Side-chain choices in an antibody Fv modeled against FliT

The target is the flagellar protein FliT from Methylophaga thiooxydans, and the sequence here may be just one domain of it. The site is a helical surface mixing exposed hydrophobic side chains with polar and acidic ones. All structures and binding effects below are computed estimates, and none has been tested experimentally.

Target sequence: MSDTDIINQTIQLTLQSIAFAEQAEWEQLQQNEAKRQAMITSLNNLDFDDSDASSMRHQITQLIDLNETLSALCVAERDKMAVEIKHINKGKKATSAYMK

Starting Fv: VH: DVQLQESGPSLVKPSQTLSLTCSVTGDSVEYDLWSWIRKFPGNRLEYMGFVYDAEYTHYNPSLKSRISITRDTSKNQYYLDLNSVTTEDTATYYCANNHGDYWGQGTLVTVSA VL: DIVLTQSPATLSVTPGNSVSLSCRASQSVTDLLHWYQQKSHESPRLLIKYASTLESGIPSRFSGSGSGTDFTLSINSVETEDFGMYFCQQRFSLNRTFGGGTKLEIK

The two are predicted to dock like this:
Amino acid sequence: MSDTDIINQTIQLTLQSIAFAEQAEWEQLQQNEAKRQAMITSLNNLDFDDSDASSMRHQITQLIDLNETLSALCVAERDKMAVEIKHINKGKKATSAYMK
Amino acid sequence: DVQLQESGPSLVKPSQTLSLTCSVTGDSVEYDLWSWIRKFPGNRLEYMGFVYDAEYTHYNPSLKSRISITRDTSKNQYYLDLNSVTTEDTATYYCANNHGDYWGQGTLVTVSA
Amino acid sequence: DIVLTQSPATLSVTPGNSVSLSCRASQSVTDLLHWYQQKSHESPRLLIKYASTLESGIPSRFSGSGSGTDFTLSINSVETEDFGMYFCQQRFSLNRTFGGGTKLEIK
Repeated sequence: MSDTDIINQTIQLTLQSIAFAEQAEWEQLQQNEAKRQAMITSLNNLDFDDSDASSMRHQITQLIDLNETLSALCVAERDKMAVEIKHINKGKKATSAYMK
Repeated sequence: DVQLQESGPSLVKPSQTLSLTCSVTGDSVEYDLWSWIRKFPGNRLEYMGFVYDAEYTHYNPSLKSRISITRDTSKNQYYLDLNSVTTEDTATYYCANNHGDYWGQGTLVTVSA
Repeated sequence: DIVLTQSPATLSVTPGNSVSLSCRASQSVTDLLHWYQQKSHESPRLLIKYASTLESGIPSRFSGSGSGTDFTLSINSVETEDFGMYFCQQRFSLNRTFGGGTKLEIK
């Protein structure tokens, strides 16, 4: 699986999670987040070197944008349910946007 | 670098479909989320939606029944189709990537009988 | 929809003076707010991302602050090329919305 494929699948899973969060479908969100977390682990293990293409930078920028939206939605819904917000790290938004 | 260019008609009659093309150079259309935004007379901006692929699009709810955003990776283009236009759809239409750091120059579309 | 209210609608300033532009959201958008500049006959230009991060290539006289519902764009020592429209955009929801804009014009 190429680096571009891993990033693309993570974007797709993030879009799916955003849709579930917006519809308050928390069980489906939880299942999807398990898949997405596995992909994020694969992303974190990639060795990004000088061979990075401009396209990978654009994909990563879009993933970060979407992960920010997902994180904000999850925090907002938890606050509405009187659930404490756990350990959200804005500096590592792509990997810590959801609660464990 | 990435460049975007809108193309299409400048005049569309009421009840017709407005169809615009965004041509992307400097990167592949498959590696970003691609948006359409319009600016009405009076300087109001409206986000219309984005396309990522055939399975993942997002449309502004106010346009949902009339809008389609699609892409063609072989031509490196993406498209706006807005059905059943009225004079209220007169605006300057922009293509942009979803992050908002690349924009086309904009194209004015007038809807008039 | 998340409504963004920008004030003032028009701001007249003599070049060299400093200004602040306000954007208020109808609900918290966290720090997921971008600022754009649009000069006459040009496309919008991204200035500030995520409330306070300056976009590459933007002069350091521009800065952003705020989170939640209240946001400010500041321009220290306005230059003649800074005149035009300024828009905020929330990115909390995929249904992005823009503020109504502030026109910065020469006094």

Antibody residues are marked HC (heavy chain) or LC (light chain) and numbered sequentially along each chain. Residues without a prefix belong to the target. At the start, HC CDR2 covers the stretch from N8 to Q16, while HC CDR1 and CDR3 meet residues from S55 to L66. The LC loops contact I18 and residues from D65 to L73.

The first variant combines HC Y56F with HC H99N and is predicted to improve binding. In CDR2, HC Y56 lies against Q12, L15 and Q16 and hydrogen bonds to Q16; phenylalanine gives up that bond but still touches L15 and Q16. In CDR3, asparagine trades the histidine's hydrogen bond to D65 for bonds to Q62 and the T61 backbone. LC R96 also gains a salt bridge to D65. A compact amide may suit this polar spot, though either substitution could account for the gain. Both carry forward in the running best.

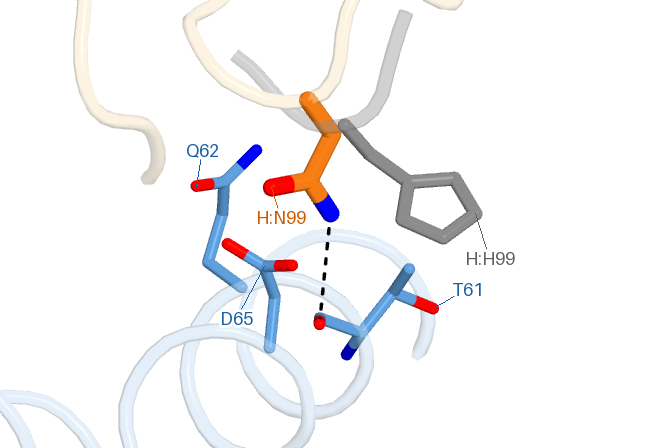
HC H99N beside target T61, Q62 and D65, with the old side chain gray, the new one orange and target residues blue. Each close-up shows one of several predicted models, with close polar atoms joined by dashes; only those that persist from model to model count as bonds in the text.

HC Y52R with LC L94V is far inferior to the running best by the score. Arginine at this CDR2 position still hydrogen bonds to N8 and touches I11, but loses the tyrosine's contact with Q12 and L15. In LC CDR3, the shorter valine retains I18 while losing L15 and a backbone hydrogen bond to E22. Both withdraw from L15, so poorer coverage of that leucine is a plausible cause.

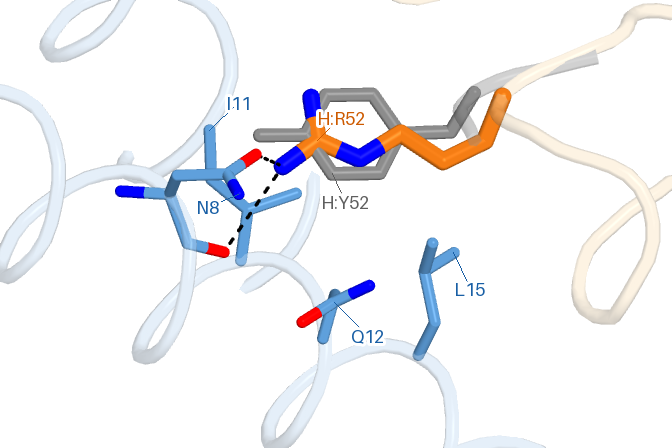
HC Y52R with target N8, I11, Q12 and L15.

Pairing LC R91Y with LC L94E is predicted to impair binding severely. LC R91, in CDR3, normally forms a salt bridge with D65, which tyrosine cannot do. Glutamate would put a negative charge beside hydrophobic L15 and I18 and near acidic E22. The variant has no reliable docked structure, so these explanations rest on the old contacts.

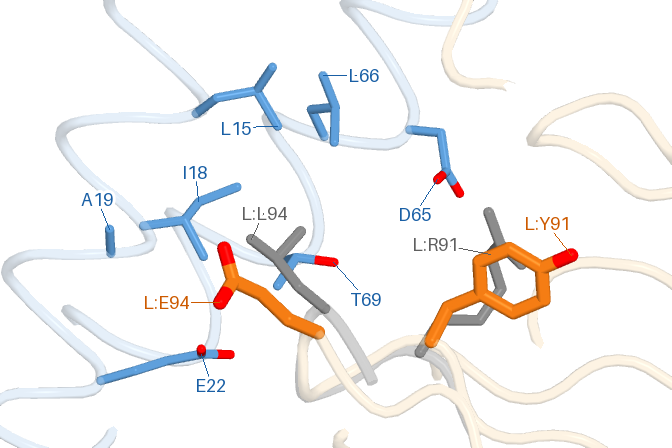
LC L94E and LC R91Y laid onto the earlier design's pose, with target L15, I18, A19, E22, D65, L66 and T69.

HC Y31E plus HC N99L scores far below the running best. The CDR1 tyrosine spans T4, S55 and Q59, and glutamate replaces its broad ring with a charge. Leucine cannot make the side-chain hydrogen bonds available to HC N99, which may matter beside Q62 and D65. The model cannot place this Fv with confidence.

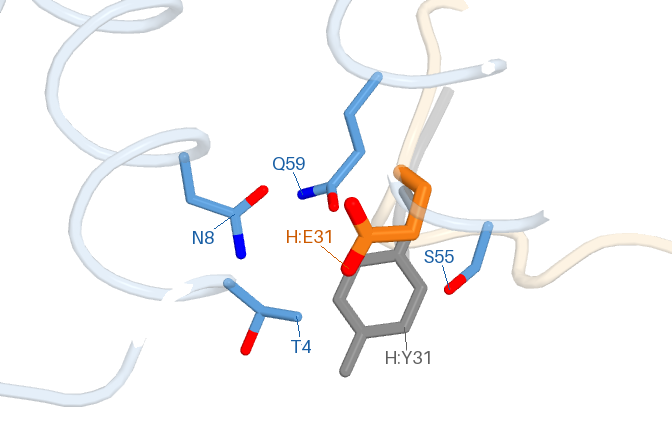
HC Y31E laid onto the earlier design's pose, with target T4, N8, S55 and Q59.

With HC L33N and LC Y50E, predicted binding is much weaker. HC L33, in CDR1, rests against Q62 and L66, where asparagine offers less nonpolar surface. LC Y50, in CDR2, hydrogen bonds to D65 and lies against E68, so a glutamate there would probably be repelled by both. No dependable complex emerges to check this against.

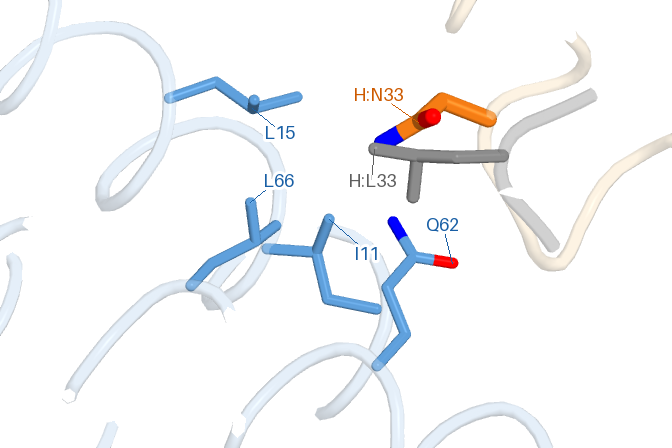
HC L33N with target I11, L15, Q62 and L66.

HC Y52M together with LC L94F is also far inferior by the score. Both new side chains are hydrophobic, but methionine lacks the flat face that tyrosine presents to I11, Q12 and L15, and phenylalanine is bulkier than the leucine beside L15 and I18. Shape may therefore matter along with hydrophobicity, although the binding mode is too uncertain to show it.

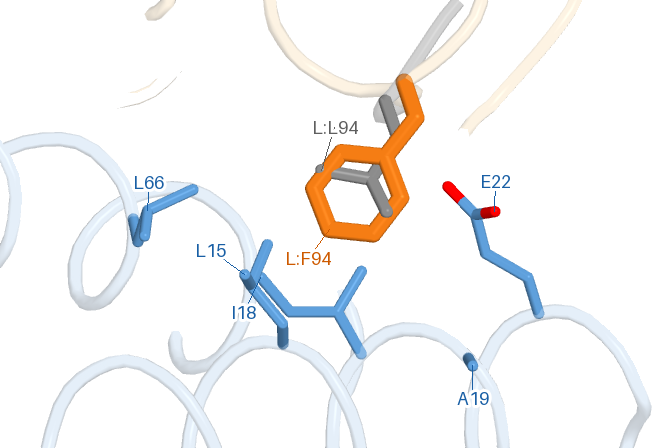
LC L94F laid onto the earlier design's pose, with target L15, I18, A19, E22 and L66.

The combination of HC F56W and HC Y102L is predicted to impair binding greatly. Tryptophan enlarges the ring lying on L15 and Q16, while leucine removes a CDR3 tyrosine that touches and hydrogen bonds to target H58. Crowding at one position or a lost bond at the other could be responsible, but no trustworthy pose is available.

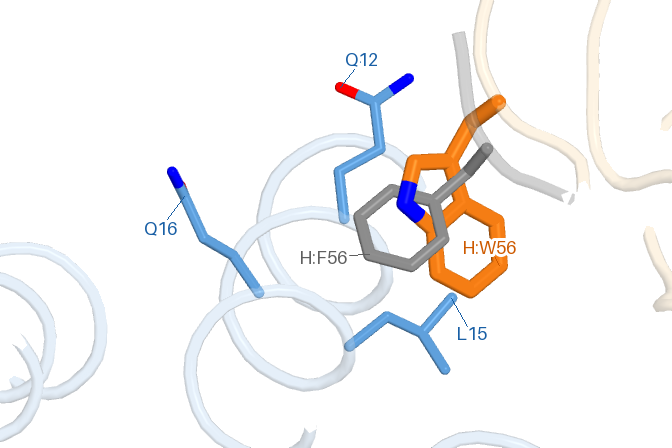
HC F56W with target Q12, L15 and Q16.

HC H58K with LC R91N falls well below the running best by the score. HC H58, in CDR2, has no consistent target contact, and lysine there gains a salt bridge with E22. LC N91 keeps the backbone bond to T69, but offers D65 only a neutral hydrogen bond. HC N99 also loses its bond to T61 and its contact with D65. The new charge pair apparently cannot offset the losses around D65.

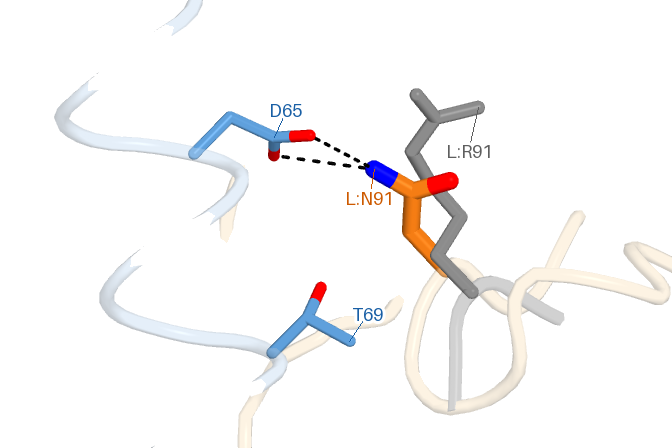
LC R91N with target D65 and T69.

Substituting HC Y31L and LC F92Y sharply impairs predicted binding. The leucine loses T4, S55 and Q59 and only grazes N8. LC F92 sits on A72 and L73, whereas tyrosine there just brushes T69, perhaps because its hydroxyl suits that nonpolar patch poorly. The hydrogen bonds from HC D27 to target H58 and from HC D32 to Q62 disappear too.

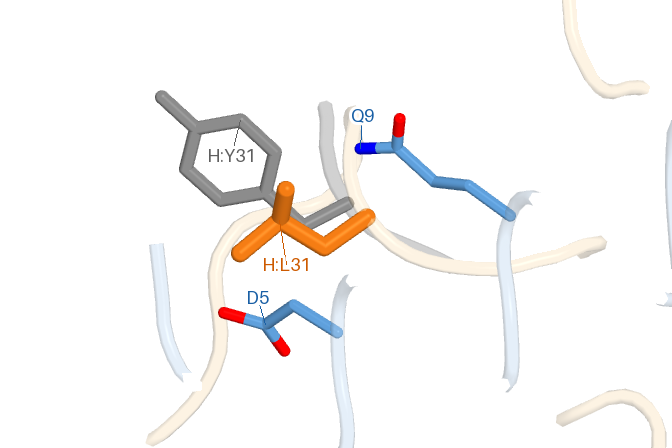
HC Y31L, with the old binder laid onto the new pose and target D5 and Q9 drawn.

HC L33Y plus HC Y52Q is far inferior by the score. The first puts a large ring where leucine fits against Q62 and L66, and the second takes a ring away from I11 and L15. Glutamine could still hydrogen bond but would probably cover those residues poorly. The model settles on no convincing arrangement.

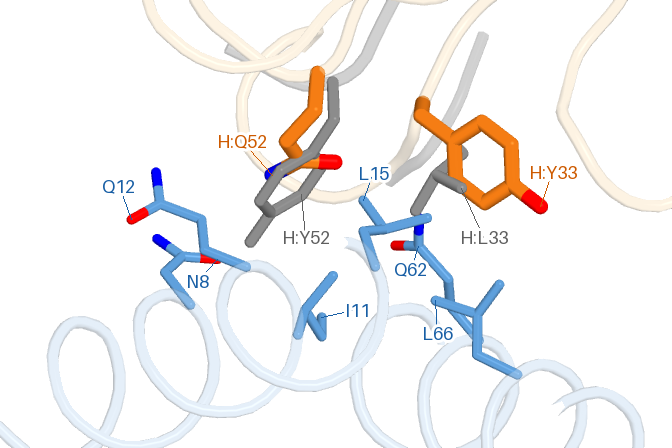
HC Y52Q and HC L33Y with target N8, I11, Q12, L15, Q62 and L66.

The variant carrying HC Y52F and HC D53N is predicted to improve binding. Phenylalanine loses the hydroxyl's bond to N8 but lies against N8, I11, Q12 and L15, and asparagine preserves the aspartate's bond to Q12 without its charge. New hydrogen bonds link HC D27 to S55, the HC E30 backbone to N8, and HC E55 to Q12. This suggests that the ring matters more than its hydroxyl, although the two substitutions' contributions cannot be separated. Both join the running best.

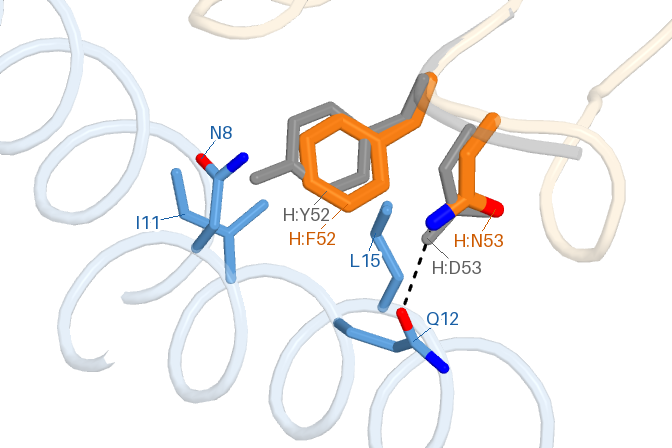
HC Y52F and HC D53N with target N8, I11, Q12 and L15.

HC Y31N with LC S93R leaves predicted binding about the same. Asparagine keeps Q59 but lets go of T4 and S55. In LC CDR3, arginine touches E22 in place of the serine's hydrogen bond, without forming a salt bridge. HC F56 gains contact with A19 while LC L94 loses L15. Gains and losses may cancel, and the running best stands.

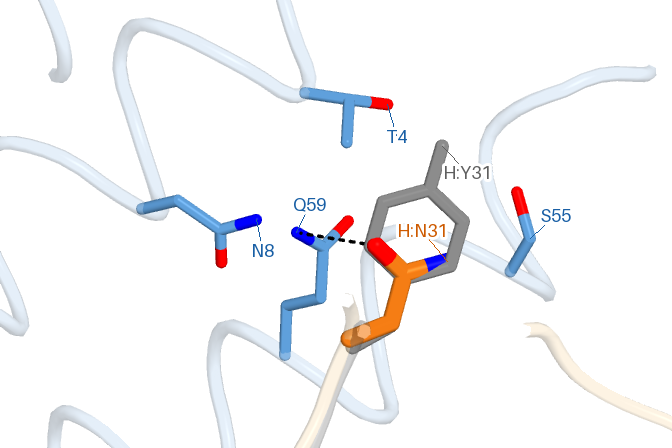
HC Y31N, from the variant with LC S93R, beside target T4, N8, S55 and Q59.

When HC Y31N is paired with LC R91S, the result is inferior by the score. The asparagine touches Q59 and this time hydrogen bonds to N8. Serine retains the backbone bond to T69 but loses the D65 salt bridge, and HC N99 loses its bond to Q62. Since HC Y31N is tolerated in the previous variant, removing the arginine is the likelier cause.

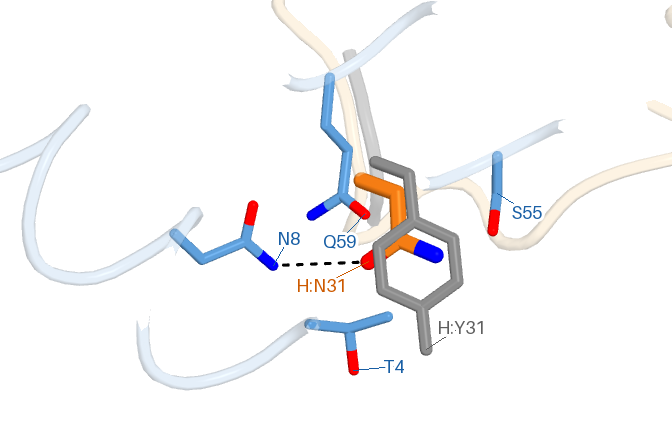
HC Y31N, from the variant with LC R91S, beside target T4, N8, S55 and Q59.

HC L33Y and HC F56N together are predicted to impair binding substantially. Tyrosine touches Q62 and L66 just as leucine does, so its contacts explain little. Asparagine keeps only L15 of the phenylalanine's three partners, losing Q12 and Q16. Bonds from HC D27 to target H58 and from HC E55 to Q12 also vanish, suggesting a looser fit in both loops.

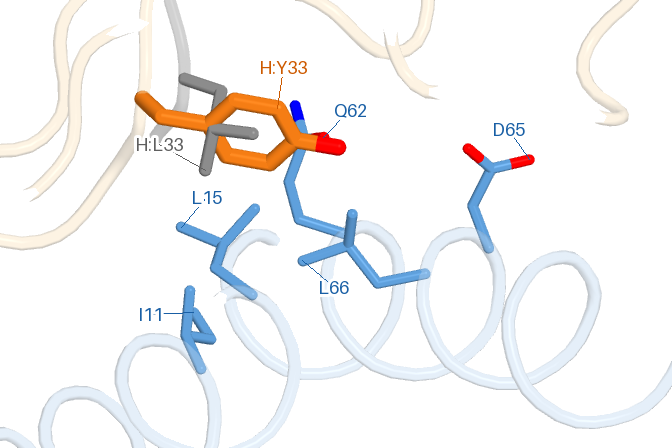
HC L33Y with target I11, L15, Q62, D65 and L66.

By the score, HC Y102N with LC L94W is far inferior. Asparagine may be too short to reproduce the tyrosine's hydrogen bond to target H58, and tryptophan may be too large for the leucine's place beside L15 and I18. Neither idea can be checked, because the variant does not dock reliably.

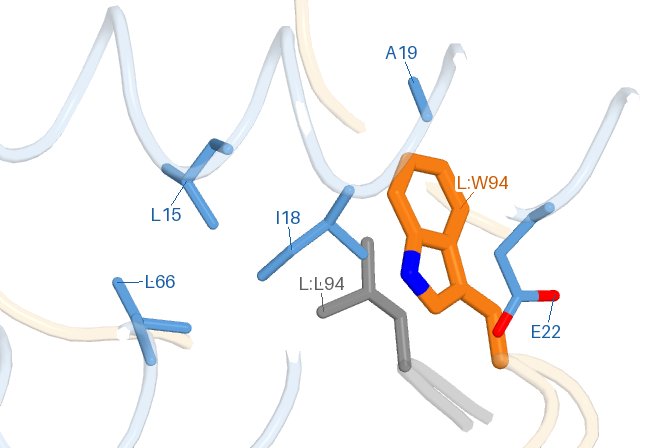
LC L94W, from the variant with HC Y102N, beside target L15, I18, A19, E22 and L66.

HC F52Y combined with HC F56K is predicted to impair binding. The restored tyrosine keeps all four packing partners and regains its bond to N8, though the bonds from HC E30 to N8 and HC E55 to Q12 are lost. Lysine touches only Q12, giving up L15 and Q16. Losing the ring over L15 seems the likelier problem, but the restored hydroxyl may contribute.

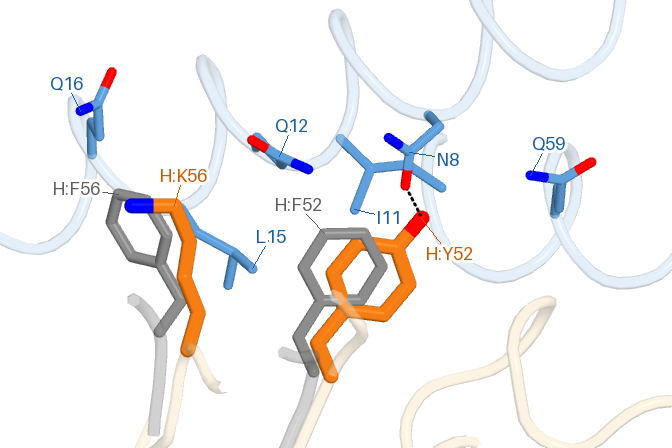
HC F52Y and HC F56K with target N8, I11, Q12, L15, Q16 and Q59.

HC N99S with LC L94W produces a large drop in predicted binding. Serine is polar but has less reach than the asparagine that bonds to Q62 and touches D65. As in the other variant containing LC W94, there is no credible pose, which casts suspicion on the tryptophan without clearing the serine.

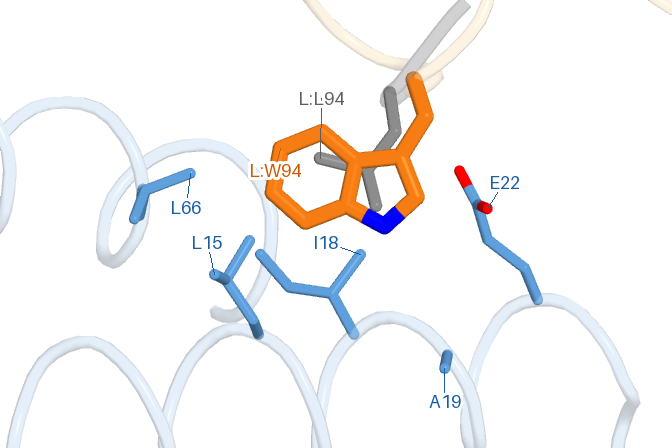
LC L94W, from the variant with HC N99S, laid onto the earlier design's pose with target L15, I18, A19, E22 and L66.

LC R91H plus LC L94T is far inferior by the score. Histidine makes no consistent target contact where arginine engages D65, and threonine leaves L15, I18 and E22 to graze E68. The Fv shifts on the target, and LC Y50 loses its bond to D65. These two CDR3 positions may together help fix its orientation.

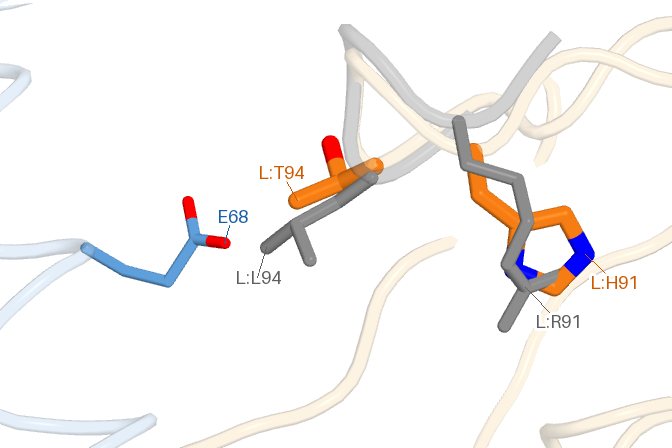
LC L94T and LC R91H, with the old binder laid onto the new pose and target E68 drawn.

The best design overall carries HC Y52F, HC D53N, HC Y56F and HC H99N, with the light chain unchanged. It is far superior to the start by the score, and its interface is predicted with confidence.

Final Fv: VH: DVQLQESGPSLVKPSQTLSLTCSVTGDSVEYDLWSWIRKFPGNRLEYMGFVFNAEFTHYNPSLKSRISITRDTSKNQYYLDLNSVTTEDTATYYCANNNGDYWGQGTLVTVSA VL: DIVLTQSPATLSVTPGNSVSLSCRASQSVTDLLHWYQQKSHESPRLLIKYASTLESGIPSRFSGSGSGTDFTLSINSVETEDFGMYFCQQRFSLNRTFGGGTKLEIK

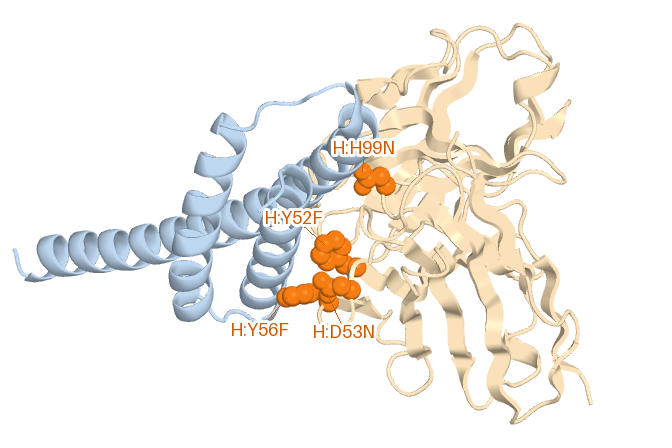
The whole final complex, with the target pale blue, the binder pale orange and side chains that differ from the start as orange spheres.

Every variant changes two positions, so preferences at single sites remain inferences. Over I11, L15 and I18, the predictions favor fitted hydrophobic side chains: phenylalanine at HC 52 and HC 56, and leucine at LC 94. They also favor keeping HC L33 against L66 and LC F92 against A72 and L73. Around D65 they favor salt bridges from LC R91 and LC R96, supported by a hydrogen bond from LC Y50. Asparagines at HC 53 and HC 99 suit Q12 and Q62, and HC Y102 supplies a bond to target H58.

The predictions disfavor variants that replace the HC CDR2 rings with non-aromatic residues, enlarge HC F56 to tryptophan, or make LC L94 smaller, bulkier or charged. They likewise argue against removing the LC R91 charge or placing an acid beside D65 and E68.